The target was Hcp, the bacterial protein that forms the tube of the type VI secretion system. Its binding site comprised an exposed strand edge and the neighboring sheet surface.

Target sequence: MALYVQCKDIEGEATDSNHQKWIICDSASLPVFRSIPSGAVDQQRTKGETSLGDITLVRQLDKSSPKLMEACALGKFNKEVKIEFTTTTGGKTDTYLSWKLENVVFTGYSCHGNSSGEPLPSEQISMNFTKITKTYTEFDNKTGSKKGNVEASYEMGANKA

Starting 89-residue minibinder: SRAVLVELELKEASEDQLRKMKRVKRLVEREVKGSRMRFVIFGKEVTIQLEFKDDSENAVKRVRRVIERALERVFGPGEVRIVFFREVN

Co-folded model of the target and the binder:
């Protein structure tokens, strides 16, 4: 159904019963790269360092836009930001992909519109973080029953010697 | 309405993945009128949800073909592997 983002003190326009006042987005993107040390051969190629970029959200302008812009301008710190990718099964909204970000700073905001007015202006928002927990929830497509969770997390700098 | 969930893997990570997926979204939404595509990119992994209204028996097959063709057009042949494709809802 939608992609929802929860930030403390920033209200969006979501009306879903489980995501009331969450921020509505169209996409979320996290680039993940692994560097390979210069001159590395064979097994040394696995000794690289993981590099995570900022998360980029893409969305249409709504009532949360002024506070999102302000958060970026002031470098607002958030202990936690949640991003949930949902579907509707049997008339109920279920979350099947969730990203929990910890120690989040908003790092970028851009808004692009057309003076002709359609569609609504598009916004990109970037967030830096130190830890991400990704949770996938499997559901039975016929009954809508939860089958289980699969979770993984990554913390910046955890693989330093 | 109906929806499909697609998980796919990109062959290579690149800095233009978001730009390319925005183009895929535009192509799919243009071809499947009244649809809305949402996506999440995590490294080389992409999750797509496409919401659409066509309730015909072949709608899912058509939607799958549209998504596959858009991915191939934007990323090129052999650059995307579909991990699974399901109707949800």
């Amino acid at each position: 159904m939608a992609l929802y983002v929860q930030c403390k003190d920033i209200e969006g326009e979501a009306t879903d019963s489980n995501h009331q006042k969450w921020i509505i987005c169209d996409s979320a993107s996290l680039p993940v790269f692994r560097s390979i040390p210069s001159g590395a051969v064979d097994q040394q190629r696995t000794k690289g360092e993981t590099s995570l970029g900022d998360i980029t959200l893409v969305r249409q302008l709504d009532k949360s836009s002024p506070k999102l812009m302000e958060a970026c301008a002031l470098g607002k710190f958030n202990k936690e930001v949640k991003i949930e990718f949902t579907t509707t099964t049997g008339g109920k909204t279920d979350t099947y992909l969730s990203w929990k970000l910890e120690n989040v700073v908003f790092t970028g905001y851009s808004c692009h519109g057309n003076s002709s007015g359609e569609p609504l202006p598009s916004e990109q928002i970037s967030m830096n973080f130190t830890k991400i927990t990704k949770t996938y929830t499997e559901f039975d497509n016929k009954t809508g029953s939860k089958k289980g969770n699969v979770e993984a997390s990554y913390e910046m700098g955890a693989n330093k010697a | 309405s109906r929806a499909v969930l697609v998980e796919l893997e990109l062959k290579e990570a690149s800095e233009d993945q978001l730009r390319k997926m925005k183009r895929v979204k535009r192509l799919v939404e243009r071809e499947v009128k009244g649809s809305r595509m949402r996506f999440v990119i995590f490294g080389k992994e992409v999750t797509i949800q496409l919401e659409f209204k066509d309730d015909s028996e072949n709608a899912v097959k058509r939607v799958r073909r549209v998504i596959e063709r858009a991915l191939e057009r934007v990323f090129g042949p052999g650059e995307v592997r579909i991990v699974f494709f399901r109707e949800v809802n």

All structures and outcomes here were computed rather than measured, and may be mistaken. Each trial was compared with the parent, the best design up to then. Mutations always refer to the binder.

## Trial 1

With Arg19→Glu, Arg38→Ile and Glu51→Pro, predicted affinity rose sharply. On strand 2, Ile38 gave up arginine's hydrogen bond to the target's Met1 backbone but still packed against Ala2 and Phe85, a nonpolar patch that plausibly suited it. Pro51 on strand 3 newly reached target Met1, while Glu19 on helix 1 only grazed Gln124. No mutation could be credited alone, and all were carried forward.

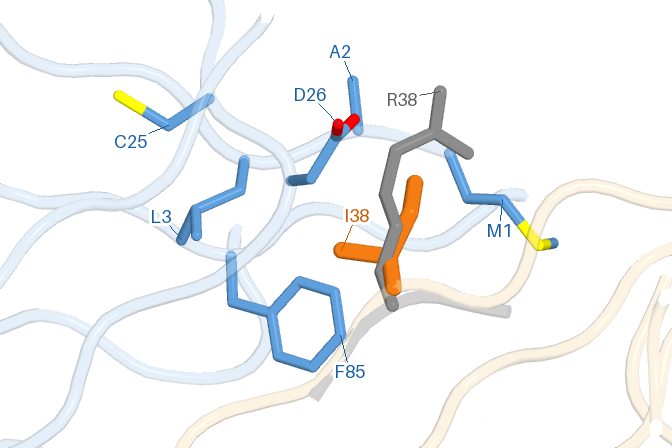
Arg38→Ile near target Met1, Ala2, Asp26 and Phe85, with the old side chain gray, the new one orange and the target's residues blue. Throughout, dashed lines are the polar contacts of just the one model drawn; the text follows the consensus of the predictions, so the two can differ.

## Trial 2

When the binder carried Lys22→Leu, Pro51→Ile, Glu79→Gln and Phe84→Arg, its modelled affinity increased. Position 22 on helix 1 traded a hydrogen bond to target Gln124 for hydrophobic packing on Val58, and Arg84 on strand 4 gained a hydrogen bond to target Tyr136. Either might have helped. Ile51 still touched Met1, and loop residue 79 stayed clear of the target. This variant became the parent.

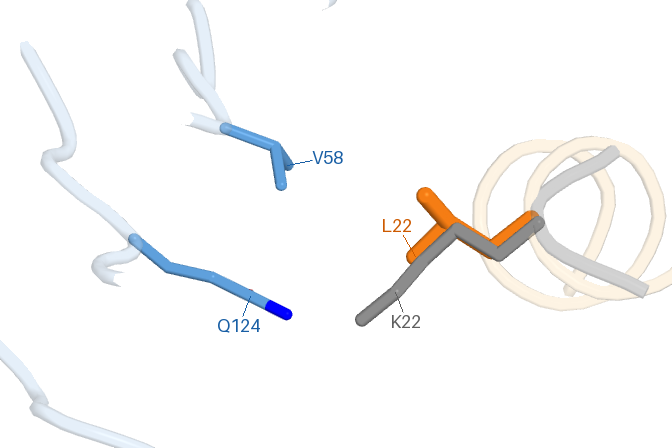
Lys22→Leu beside target Val58 and Gln124.

## Trial 3

Ala13→Leu, Thr47→Asn and Ile51→Pro amounted to a large downgrade in predicted binding. On strand 3, Asn47 kept target Phe85 but exchanged Tyr96 for Leu97, and Pro51 lost Met1. Loop residue 13 shifted from target Phe33 to Val32. The binder's Gln49 and Arg84 also lost hydrogen bonds, suggesting a wider disturbance. The parent stayed.

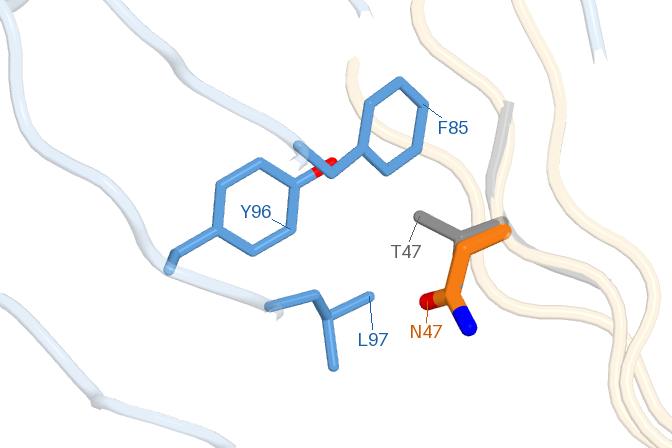
Thr47→Asn among target Phe85, Tyr96 and Leu97.

## Trial 4

The variant with Thr47→Asn, Gln49→Val and Arg86→Glu showed a large loss in computed affinity. Asn47 lost target Tyr96. Its strand neighbor Val49 retained Phe85 but, lacking glutamine's amide, could not hydrogen-bond to target Thr87 or the Thr86 backbone. On strand 4, Glu86 preserved a hydrogen bond to target Asn141. Nothing was kept.

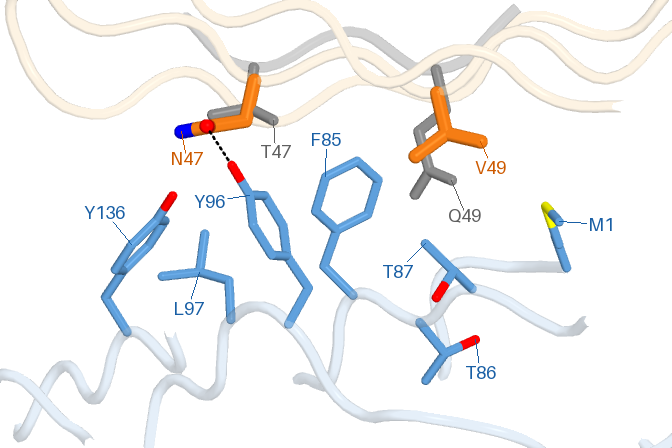
Gln49→Val and Thr47→Asn near target Phe85, Thr86, Thr87 and Tyr96.

## Trial 5

Thr47→Asn and Gln49→Val, within the binding region, strongly disfavored predicted binding. The same contacts with target Tyr96, Thr86 and Thr87 disappeared, so this pair was damaging without Glu86. The parent stood.

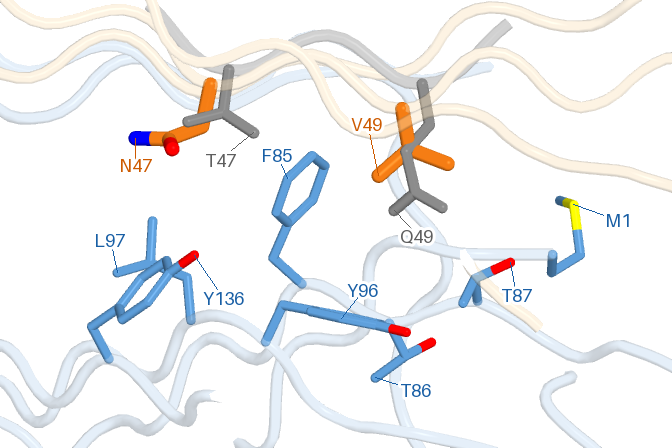
Gln49→Val and Thr47→Asn facing target Phe85, Thr86, Thr87 and Tyr96.

## Trial 6

With Ala13→Glu, Lys20→Met, Gln49→Pro and Arg84→Met, expected affinity fell steeply. The variant had no reliable placement on the target, so its contacts could not be read. Pro49 and Met84 removed hydrogen-bonding side chains, and proline may have distorted strand 3. The variant was discarded.

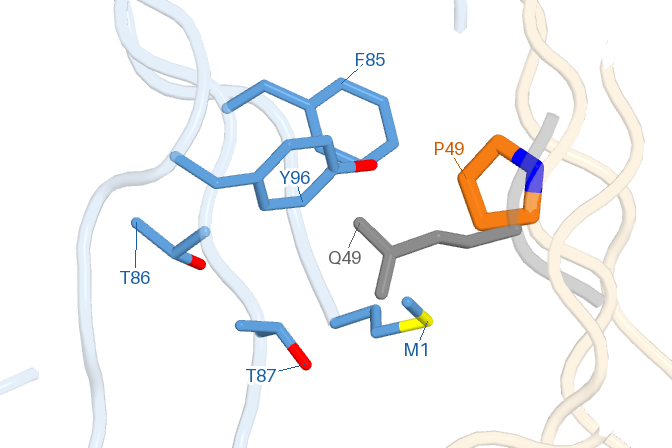
Gln49→Pro near target Met1, Phe85, Thr86 and Thr87.

## Trial 7

Once the binder carried Ile38→Tyr, Phe39→Arg and Asn89→Gln, its predicted affinity dropped far below the parent's, and its binding mode was uncertain. In the parent, Phe39 paired through its backbone with target Asp26 and Ala28, and terminal Asn89 with Thr88 and Gly91. A bulky Tyr38 might have crowded the strand pairing, though this was conjecture. The parent remained.

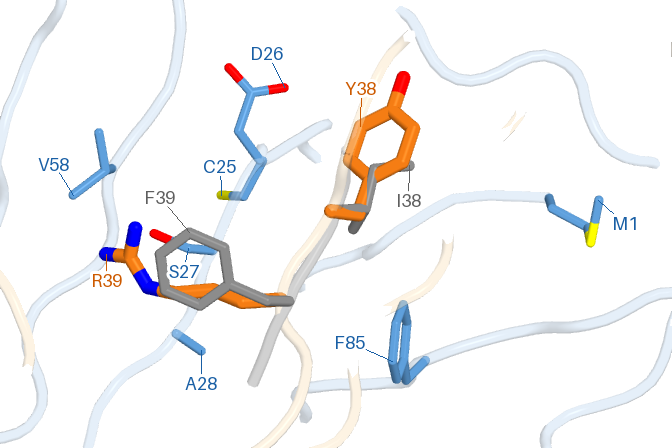
Ile38→Tyr and Phe39→Arg near target Asp26, Ser27, Ala28 and Phe85, with the variant laid onto the parent's pose.

## Trial 8

Leu22→Phe, Arg84→Pro and Arg86→Ser were a major downgrade to modelled binding, and were dropped. No dependable complex emerged. Phenylalanine may have been too large against target Val58, while Pro84 could not supply the hydrogen bond to Tyr136 and may have bent strand 4.

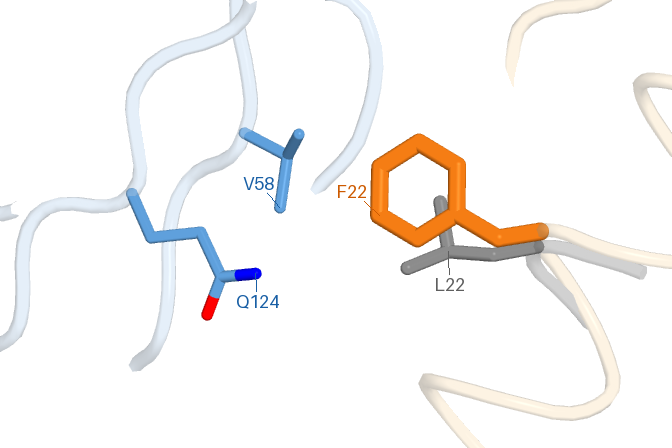
Leu22→Phe next to target Val58 and Gln124.

## Trial 9

The combination of Ala13→Leu, Glu15→Pro, Gln49→Ile and Val63→Ile brought a large loss in predicted affinity, with no trustworthy docking arrangement. Like valine, Ile49 could not form glutamine's hydrogen bonds. The loop changes near target Phe33, or the helix 2 change away from the interface, could also have contributed. None was retained.

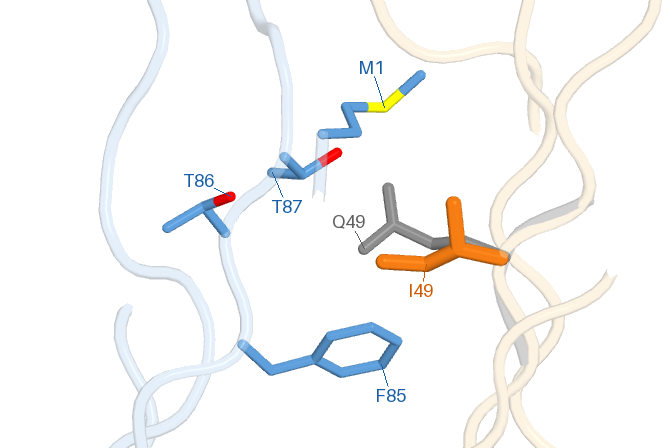
Gln49→Ile near target Phe85, Thr86 and Thr87, with the variant laid onto the parent's pose.

## Trial 10

Thr47→Asn with Arg86→Glu disfavored computed binding. Glu86 still hydrogen-bonded to target Asn141, while Asn47 again exchanged Tyr96 for Leu97. Threonine, with its methyl group and preference for strands, probably fitted this aromatic surface better. The loss was milder than in trial 4, implying that Val49 had added harm there. The parent was unchanged.

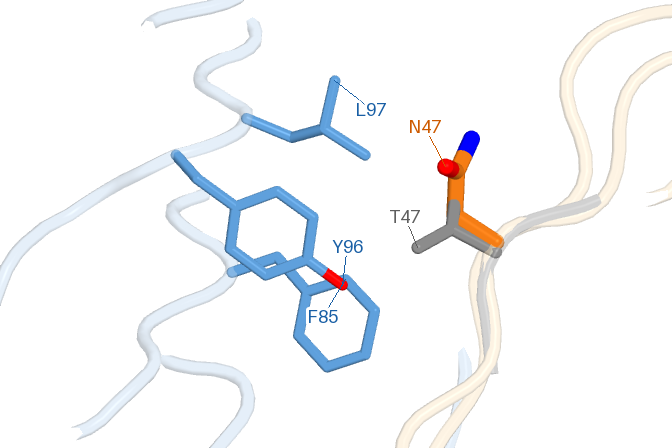
Thr47→Asn against target Phe85, Tyr96 and Leu97.

## Trial 11

With Ile51→Pro and Lys53→Pro, predicted affinity stayed about where it was. Pro51 packed on target Met1 as isoleucine had, and loop position 53 made no lasting contact in either form. Either nonpolar residue apparently served at 51. The parent was retained.

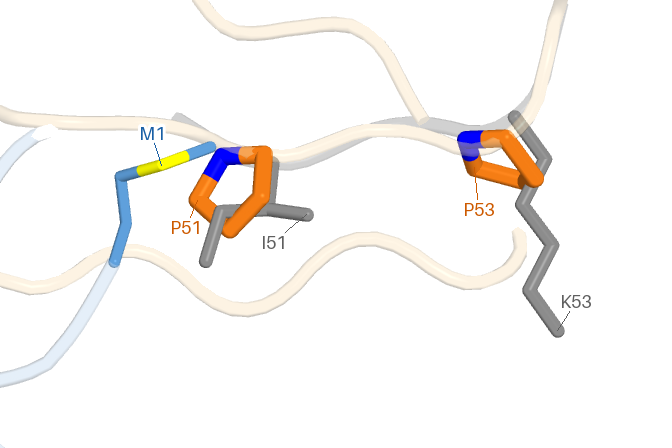
Ile51→Pro and Lys53→Pro shown with target Met1.

## Trial 12

When the binder bore Glu7→Lys, Arg26→Phe and Ile38→Leu, its expected affinity fell heavily, and its position on the target was unresolved. On strand 1, the parent's Glu7 had hydrogen-bonded to target Tyr96 and Tyr136, and lysine could not accept such bonds. That was a plausible cause, but Leu38 or Phe26 on helix 1 could not be excluded. The variant was set aside.

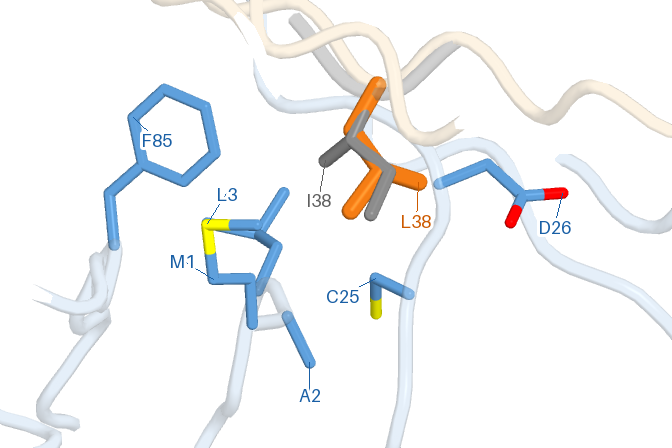
Ile38→Leu near target Ala2, Asp26 and Phe85, with the variant laid onto the parent's pose.

## Trial 13

Leu22→Lys and Ile38→Arg proved a severe downgrade to predicted binding, leaving no convincing bound model. These reversions put charges back where the parent had packed against target Val58 and Phe85. The hydrophobic pair therefore appeared valuable, although their individual shares were unknown. The parent kept both.

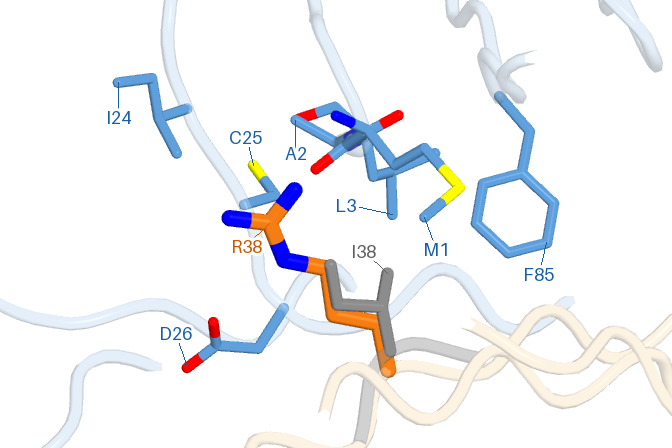
Ile38→Arg near target Met1, Ala2, Asp26 and Phe85, with the variant laid onto the parent's pose.

## Trial 14

The variant with Ala3→Gly and Arg86→Glu showed a gain in modelled affinity. On strand 1, Gly3 only brushed target Met1, where alanine had packed, and the binder's Gln49 gained contact with that methionine. Glu86 maintained the hydrogen bond to target Asn141. These small shifts did not clearly explain the gain. This variant became the parent.

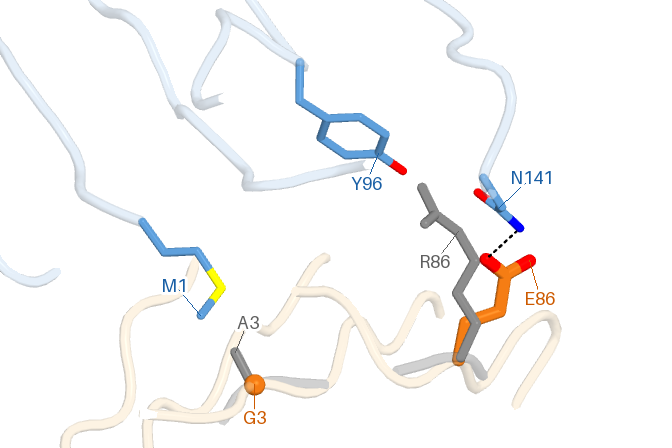
Arg86→Glu and Ala3→Gly with target Met1, Tyr96 and Asn141.

## Trial 15

Lys33→Pro, Gln49→Thr and Ile51→Pro together disfavored predicted binding. Thr49 packed on target Met1, Phe85 and Tyr96 but lost the hydrogen bonds to Thr86 and Thr87, probably because it was too short. The binder's Glu7 also lost its bond to Tyr96. Pro51 still met Met1, and loop position 33 remained off the interface. The parent stayed.

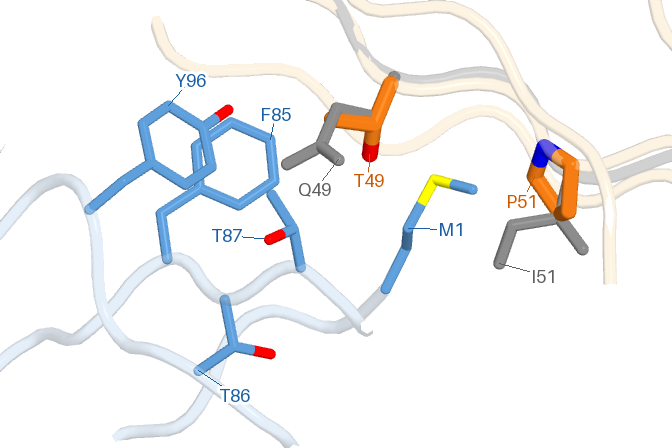
Gln49→Thr and Ile51→Pro near target Met1, Phe85, Thr86, Thr87 and Tyr96.

## What the predictions favored

The best design came from trial 14 and was predicted, with a confidently modelled interface, to bind far better than the start. It carried Ala3→Gly, Arg19→Glu, Lys22→Leu, Arg38→Ile, Glu51→Ile, Glu79→Gln, Phe84→Arg and Arg86→Glu.

Final sequence: SRGVLVELELKEASEDQLEKMLRVKRLVEREVKGSRMIFVIFGKEVTIQLIFKDDSENAVKRVRRVIERALERVFGPGQVRIVRFEEVN

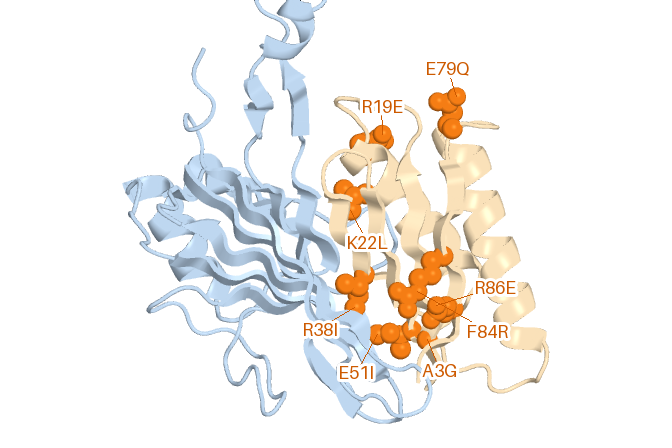
The final complex, with the target pale blue, the binder pale orange and side chains differing from the start as orange spheres.

The predictions favored a binder whose residues 39, 41 and 43 paired through the backbone with target Asp26, Ala28 and Leu30. Hydrophobic side chains flanked that pairing: Ile38 and Val40 on target Phe85, Phe42 near Trp99, Leu18 and Leu22 on Val58, and isoleucine or proline at 51 on Met1. Thr47 covered target Phe85, Tyr96 and Leu97.

Polar contacts completed the interface. Gln49 reached target Thr86 and Thr87, Glu7 and Arg84 bonded to Tyr96 and Tyr136, and Arg36 and Glu45 formed salt bridges with Asp26 and Lys134, respectively.

Although tested only in combinations, the changes to avoid were replacing Gln49 with shorter or nonpolar residues, placing asparagine at 47, and restoring charges at 22 and 38. Aromatic rings at those last two positions also appeared only in variants with poor predicted binding.